# Substitutions in a nanobody against an alkaline-shock protein

Target, an alkaline-shock protein from Erysipelotrichaceae: MAQEYIAMNTKEKGLVALSTEVFSSIAAVCVEEDQAVELADKKAFKNAIQSKVVNDRLHIIVNVKVKYNSNVPDVASNLQRKIYENIKHMCDIEPEEIDIRVIGFDFKE

Starting nanobody (VHH): QVQLQESGGGLVQPGGSLRLSCAASGSLSDLLIMGWYRQPPGKQREWVATIRSSRGMKYADSVKGRFAISRDNAKNTVYLQMNDLKPEDTAVYYCNAISIDTLSWGQGTQVTVSS

The two are predicted to dock like this:
């Protein structure tokens, strides 16, 4: 069974841990702010984003649709970088893997 | 649910100072991390500063030495002291808070630095 929490840096006393739900929420915000992508399921981002802890390392899968006529590799790389940086800045956690899965295209303008 | 309310924004001349406040209310389980972010006109939101419940502070390179984040845990309030403000600091400033399983954002406060 996958771990639902990831430990933060222990500094003085005890261990502080964050639920994987926090990281899914950060990723959802990153997608919402990116004009070239949208979540595969806008109504339930939990269906589009899976955050798991494997061997004490954070793994995130994000299923998105990409805007018509976009450069898919560049869009995916940019989104991956944004998610990584936001998690690092907000939580001081370096994700082991961020997997951007392009499952379709959005033709709306 | 945690509700965040920013205040202290406004219009200031270059070189001036402002102090932003962000008060947390609602279901205040242990707030572990609070931070400040900003969205300049026509740009995406960017990180400014973060403070941990254990007093760790981190800053974006663009604001080091000019901005200071602080926290009053008794009031569940985070502050951003902004000194030596520059036109490029113009943005809507947002605070956020992270508890064990929840990320919350405020609605933002406008800071405008104009000669």
């Amino acid at each position: 069974m996958a771990q639902e929490y990831i430990a933060m840096n222990t500094k003085e006393k005890g261990l502080v841990a964050l639920s994987t739900e926090v990281f899914s929420s950060i990723a959802a915000v990153c997608v919402e702010e990116d004009q070239a992508v949208e979540l595969a399921d806008k109504k339930a981002f939990k269906n589009a984003i899976q955050s798991k802890v494997v061997n004490d390392r954070l793994h995130i899968i994000v299923n998105v649709k990409v805007k018509y006529n976009s450069n898919v590799p560049d869009v995916a790389s940019n989104l991956q970088r944004k998610i990584y940086e936001n998690i690092k800045h907000m939580c001081d956690i370096e994700p082991e893997e961020i997997d951007i899965r392009v499952i379709g295209f959005d033709f709306k303008e | 649910q945690v509700q965040l309310q920013e205040s202290g924004g406004g219009l200031v001349q270059p070189g001036g100072s402002l102090r932003l406040s962000c008060a947390a209310s609602g279901s205040l389980s242990d707030l572990l991390i609070m931070g400040w972010y900003r969205q300049p006109p026509g740009k995406q939101r960017e990180w400014v500063a973060t403070i941990r419940s254990s007093r760790g502070m981190k800053y974006a390179d663009s604001v080091k030495g000019r901005f200071a984040i602080s926290r009053d845990n008794a009031k569940n309030t985070v502050y951003l002291q902004m000194n030596d403000l520059k036109p490029e600091d113009t943005a809507v400033y947002y605070c956020n808070a992270i508890s064990i399983d929840t990320l919350s954002w405020g609605q933002g406060t406008q800071v405008t630095v104009s000669s």

The target site combines helical residues (including Glu21, Val22, Ser25, Ile26, His89 and Met90), strand residues (Tyr5, Leu18, Ser19) and loops (Met8 to Glu12, Asp92). Residues are numbered sequentially along each chain, without an antibody numbering scheme.

All structures and binding changes here are computed, not observed. Each mutant is built on and compared with the best design so far, called the reference. Substitutions are always in the binder.

## Ser54Leu/Ser99Asn/Asp101Tyr

Ser54Leu/Ser99Asn/Asp101Tyr seems to diminish predicted affinity. In CDR3, Tyr101 removes a negative charge beside target Glu21, hydrogen-bonds to Tyr5 and packs against Tyr5 and Ser19. Position 54 in CDR2 still has no stable partner, and position 99 still only grazes the target. These contacts do not explain the loss, and the starting design remains the reference.

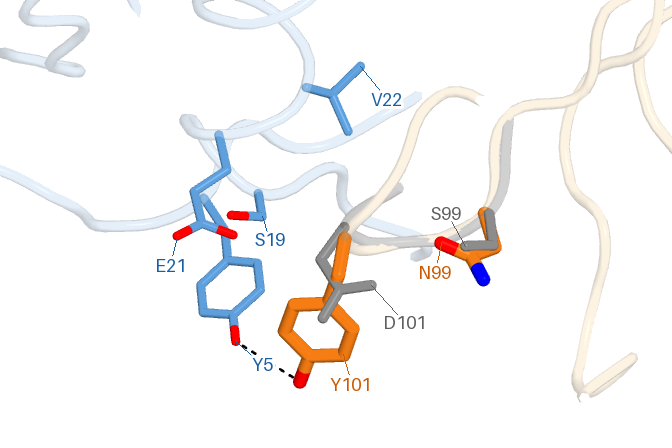
Asp101Tyr and Ser99Asn near target Tyr5, Ser19, Glu21 and Val22, with old side chains gray, new ones orange and target residues blue. The close-ups each come from a single predicted structure, whose polar contacts are dashed; only those that persist from model to model count as bonds in the text.

## Ser54Asn/Asp101Glu

The Ser54Asn/Asp101Glu variant shows poorer predicted binding. Asn54 rests against target Glu12, while the longer Glu101 reaches Tyr5 and Ser19 but keeps its negative charge near Glu21. Again, added contacts bring no benefit, and the pair is dropped.

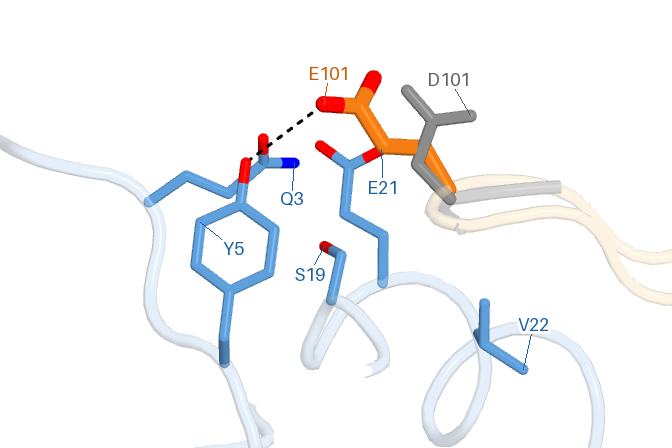
Asp101Glu with target Tyr5, Ser19 and Glu21.

## Asp101Thr/Leu103Ile

The computed effect of Asp101Thr/Leu103Ile on binding is negative. Thr101 sheds the charge and touches target Ser19. In CDR3, Ile103 keeps target Ile26 but trades Ser25 for Val22, which binder Ile98 no longer contacts. Branching nearer the backbone may disturb this shared packing, though the two substitutions cannot be separated. Neither is kept.

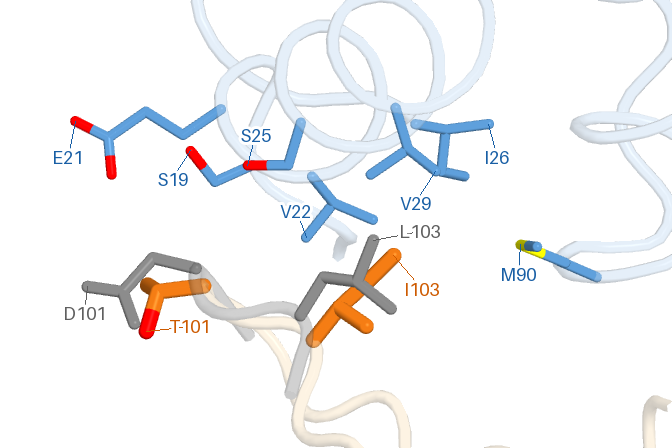
Leu103Ile and Asp101Thr with target Ser19, Glu21, Val22, Ser25 and Ile26.

## Gly56Ser/Ile100Val

Gly56Ser/Ile100Val gives a predicted gain in affinity and becomes the reference. Position 56 in CDR2 has no stable target contact before or after. In CDR3, Val100 is one carbon smaller than isoleucine, yet preserves both the packing on target Tyr5 and the backbone hydrogen bond to Ser19. Both residues are β-branched and suit an extended backbone, but the contacts leave the gain unexplained.

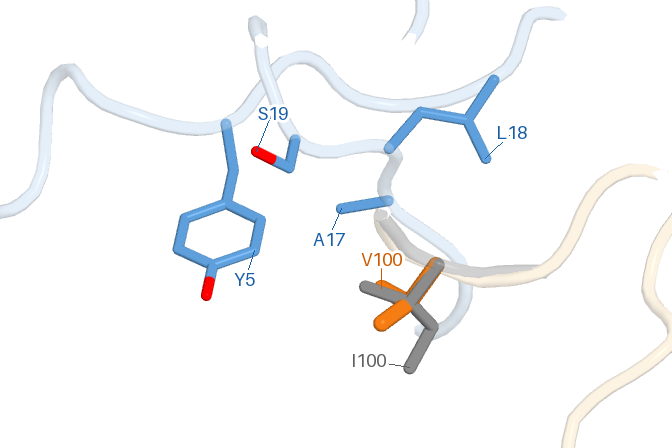
Ile100Val with target Tyr5, Ala17, Leu18 and Ser19.

## Ile98Trp

Ile98Trp seems to diminish predicted affinity sharply and is discarded. Ile98 in CDR3 lies against target Val22 and Met90, whereas the tryptophan mutant cannot be placed on the target with confidence. The indole ring is probably too bulky for this hydrophobic space.

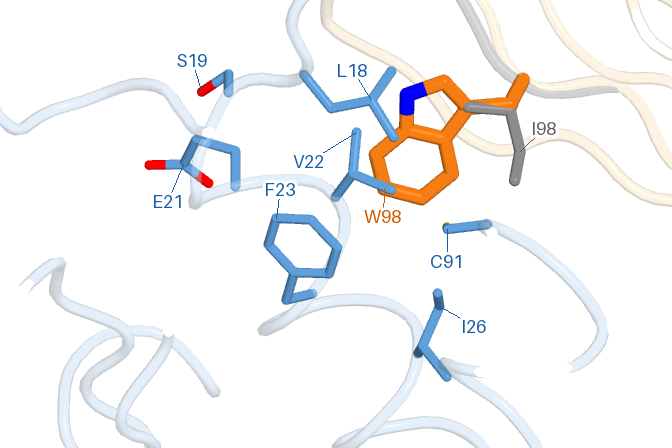
Ile98Trp laid onto the earlier design's pose, with target Leu18, Val22, Phe23 and Ile26.

## Ser54Asp

The Ser54Asp variant shows essentially unchanged predicted binding, so the reference stands. In that reference, Ser54 hydrogen-bonds to target Glu12. Aspartate keeps the packing but replaces the bond with a close approach of like charges. That this costs so little suggests a forgiving, perhaps solvent-exposed contact.

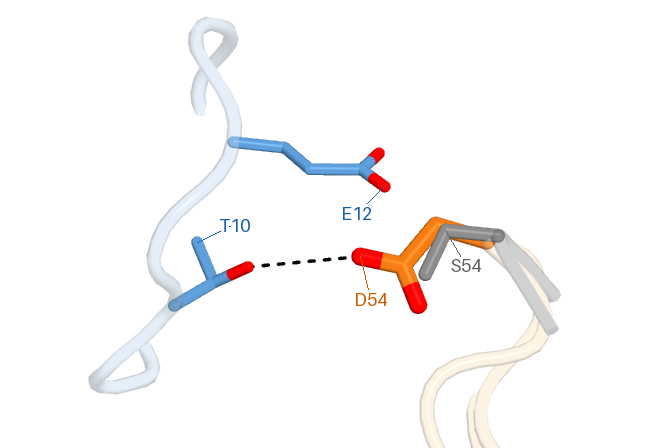
Ser54Asp with target Thr10 and Glu12.

## Leu103Phe

The modelled effect of Leu103Phe on binding is strongly negative, and leucine stays. The ring retains target Ser25 and Ile26 and also reaches Val29 and Met90. Elsewhere, binder Ile98 and Trp105 gain contacts, while framework Gln44 loses its hydrogen bond to target Lys82. A larger side chain may shift the nanobody against the helices, so touching more residues need not mean fitting better.

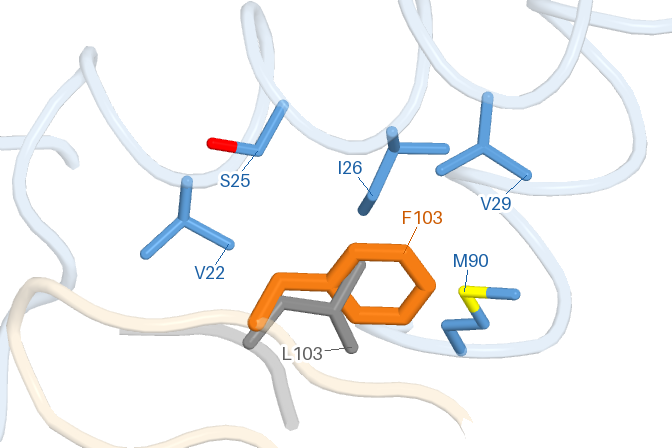
Leu103Phe with target Ser25, Ile26, Val29 and Met90.

## Ile33Leu/Ser53Gln/Leu103Pro

Ile33Leu/Ser53Gln/Leu103Pro gives a large predicted loss of affinity and is set aside. In the reference, Ile33 in CDR1 contacts target Met8, Ser53 has no lasting partner, and Leu103 covers Ser25 and Ile26. The mutant has no reliable modelled binding geometry. Proline, which restricts the backbone and lacks leucine's reach, is a plausible but unproven cause.

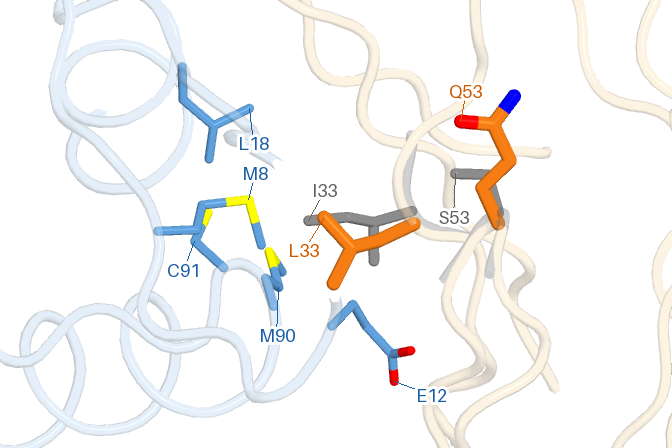
Ile33Leu and Ser53Gln with target Met8, Glu12, Leu18, Met90 and Cys91.

## Asn96Phe

Asn96Phe seems to enhance predicted affinity and is carried forward. Asn96, at the base of CDR3, only brushes target Met90, while phenylalanine packs against it. Binder Leu103 now also reaches Met90, and framework Tyr37 gains packing and a hydrogen bond with target Asn86. Aromatic rings pair well with methionine, and this one probably fills space that the small polar amide leaves open.

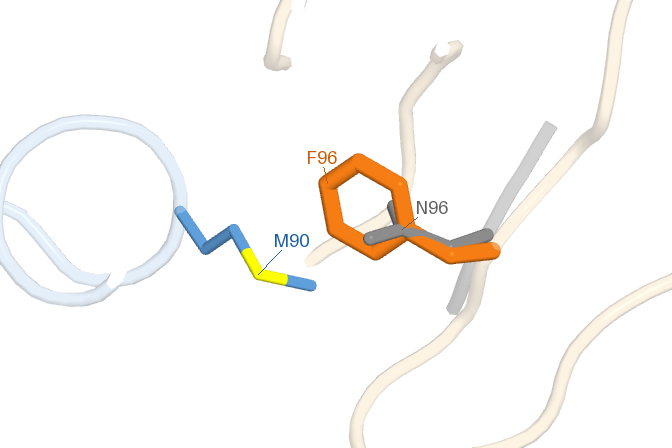
Asn96Phe with target Met90.

## Thr102Ala

The Thr102Ala variant shows about the same predicted binding and is not adopted. Either residue at this CDR3 position scarcely meets target Val22, so threonine's hydroxyl and methyl groups appear to contribute little.

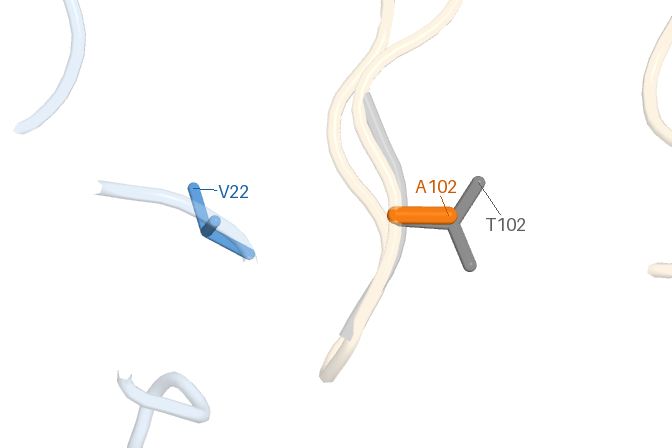
Thr102Ala with target Val22.

## Ser99Thr

The computed effect of Ser99Thr on binding is neutral, leaving the reference as it is. Even with an extra methyl group, this CDR3 residue makes only glancing contact with target Leu18 and Val22.

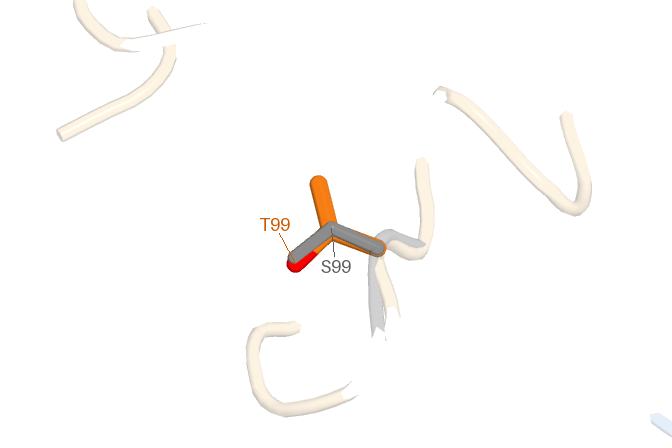
Ser99Thr, with no target residue close enough to be drawn.

## Leu28Asp/Ser54Asp/Ser99Thr

Leu28Asp/Ser54Asp/Ser99Thr gives a predicted gain in affinity, and all three enter the reference. Asp54 gives up serine's hydrogen bond to target Glu12 and lies against both Glu12 and Lys11, whose positive charge may suit it. Thr99 remains peripheral, and position 28 in CDR1 has no consistent target contact with either side chain. Ser54Asp and Ser99Thr are each neutral alone, which points to Leu28Asp or to the combination, but the contacts cannot settle this.

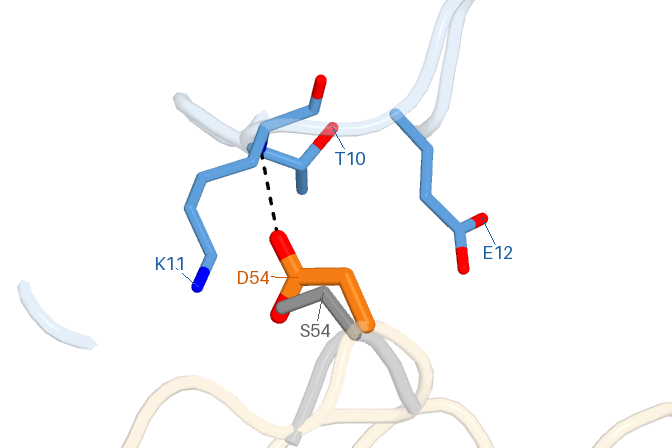
Ser54Asp with target Thr10, Lys11 and Glu12.

## Thr50Asp/Asp54Glu

Thr50Asp/Asp54Glu seems to diminish predicted affinity greatly and is dropped. Thr50 in CDR2 hydrogen-bonds to the backbone of target His89 and packs on Met90, and aspartate keeps neither interaction. Glu54 leaves Lys11 and Glu12, while binder Ile33 loses Met90 and Cys91. New contacts from binder Arg45 and Lys58 evidently do not compensate. A carboxylate is probably costly to bury beside Met90, although Glu54 may share responsibility.

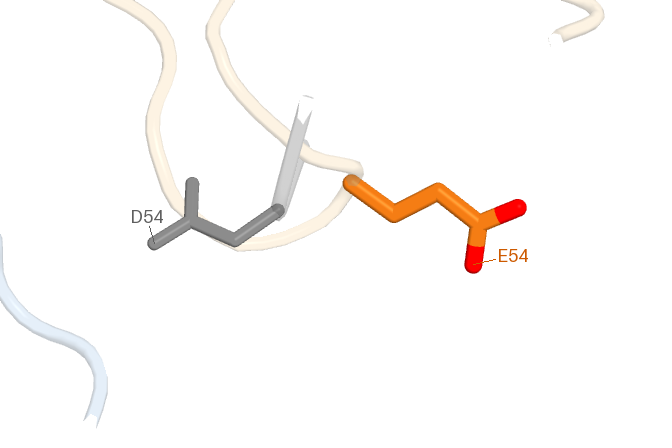
Asp54Glu, with the old binder laid onto the new pose and no target residue close enough to be drawn.

## Ile33Phe/Asp101Glu

The Ile33Phe/Asp101Glu variant shows poorer predicted binding and is not retained. Phe33 meets the same target residues as isoleucine (Met8, Met90 and Cys91), but binder Arg52 loses its packing on Met8, perhaps crowded by the ring. Binder Lys58 gains a hydrogen bond to the backbone of target Lys88. Glu101 only skims the target, and since it also appears in an earlier unfavorable pair, the ring cannot be singled out.

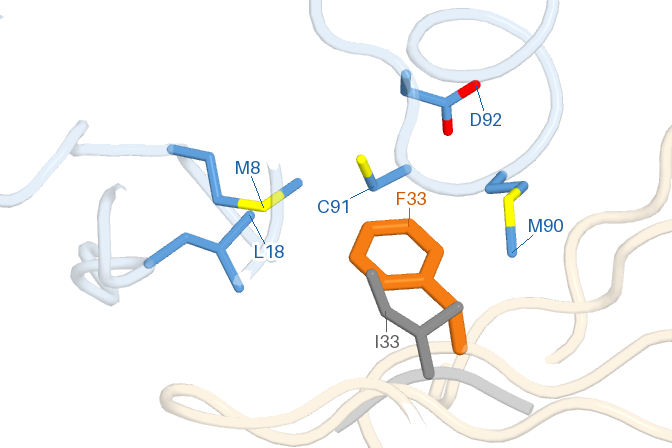
Ile33Phe with target Met8, Leu18, Met90 and Cys91.

## Arg52Leu/Phe96Asn/Val100Ala

The modelled effect of Arg52Leu/Phe96Asn/Val100Ala on binding is negative, so the reference holds. Arg52 in CDR2 packs on target Met8, hydrogen-bonds to the backbones of Asn9 and Cys91, and forms a salt bridge with Asp92. Leucine merely rests against Asp92. Asn96 gives up the packing on Met90, as does binder Ile33. Ala100 keeps the backbone bond to Ser19 but no longer reaches Tyr5. Any of these losses could contribute.

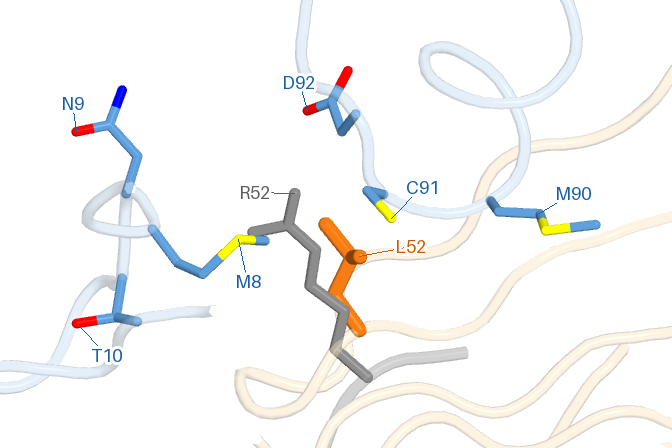
Arg52Leu with target Met8, Asn9, Cys91 and Asp92.

## Ser56Gly

Ser56Gly leaves predicted affinity about level, and serine stays. Glycine loses the contact that Ser56 now makes with target Lys11, while binder Lys58 gains a hydrogen bond to the backbone of Lys88. This indifference hints that Ile100Val drives the earlier paired gain, though the surrounding sequence has since changed.

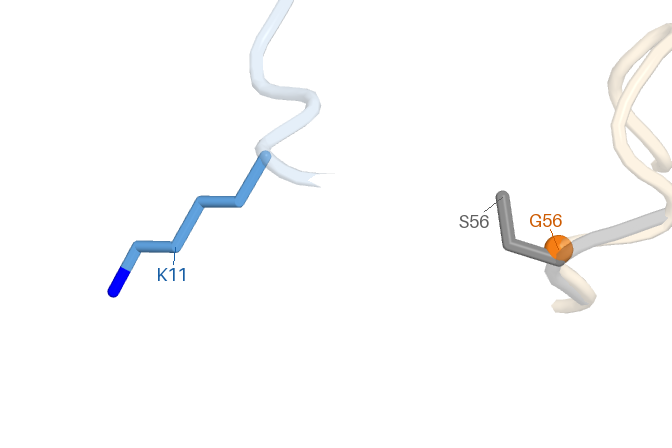
Ser56Gly with target Lys11.

## What the predictions favor

The best design carries Leu28Asp/Ser54Asp/Gly56Ser/Asn96Phe/Ser99Thr/Ile100Val. Its interface is modelled with confidence, and its predicted binding is far better than that of the start.

Final nanobody: QVQLQESGGGLVQPGGSLRLSCAASGSDSDLLIMGWYRQPPGKQREWVATIRSDRSMKYADSVKGRFAISRDNAKNTVYLQMNDLKPEDTAVYYCFAITVDTLSWGQGTQVTVSS

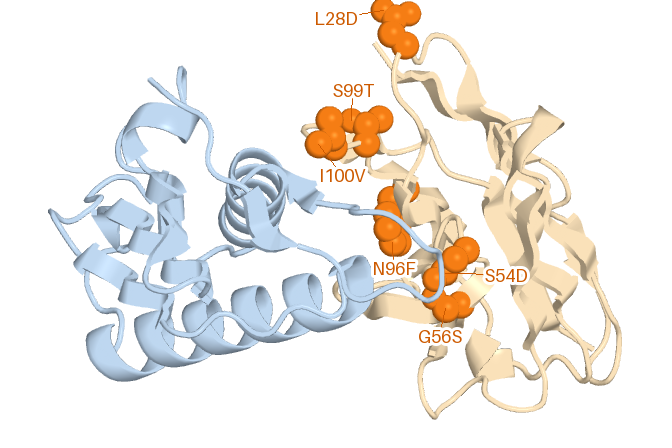
The whole final complex, with the target pale blue, the binder pale orange and side chains that differ from the start as orange spheres.

The predictions favor close hydrophobic packing around target Met90, to which binder Ile33, Tyr37, Phe96, Ile98, Leu103 and Trp105 all contribute. An aromatic ring suits position 96, where asparagine hardly reaches the target. Positions 98 and 103 favor medium aliphatic side chains, since tryptophan at the first or phenylalanine at the second is heavily penalized. Valine at 100 preserves the packing on target Tyr5 alongside the backbone bond to Ser19.

Around this core, the favored design keeps a small uncharged Thr50 against the target's His89 backbone, and a long cationic Arg52 reaching backbone groups and Asp92. Support for both comes from combined substitutions. Binder positions 54, 56, 99 and 102 tolerate the small substitutions tested alone. Asp101 sits near target Glu21, yet every mutant replacing it fares worse, always with other changes present.

The changes to avoid are extra bulk where packing is already close and, more tentatively, a negative charge at 50, proline at 103 or loss of arginine at 52.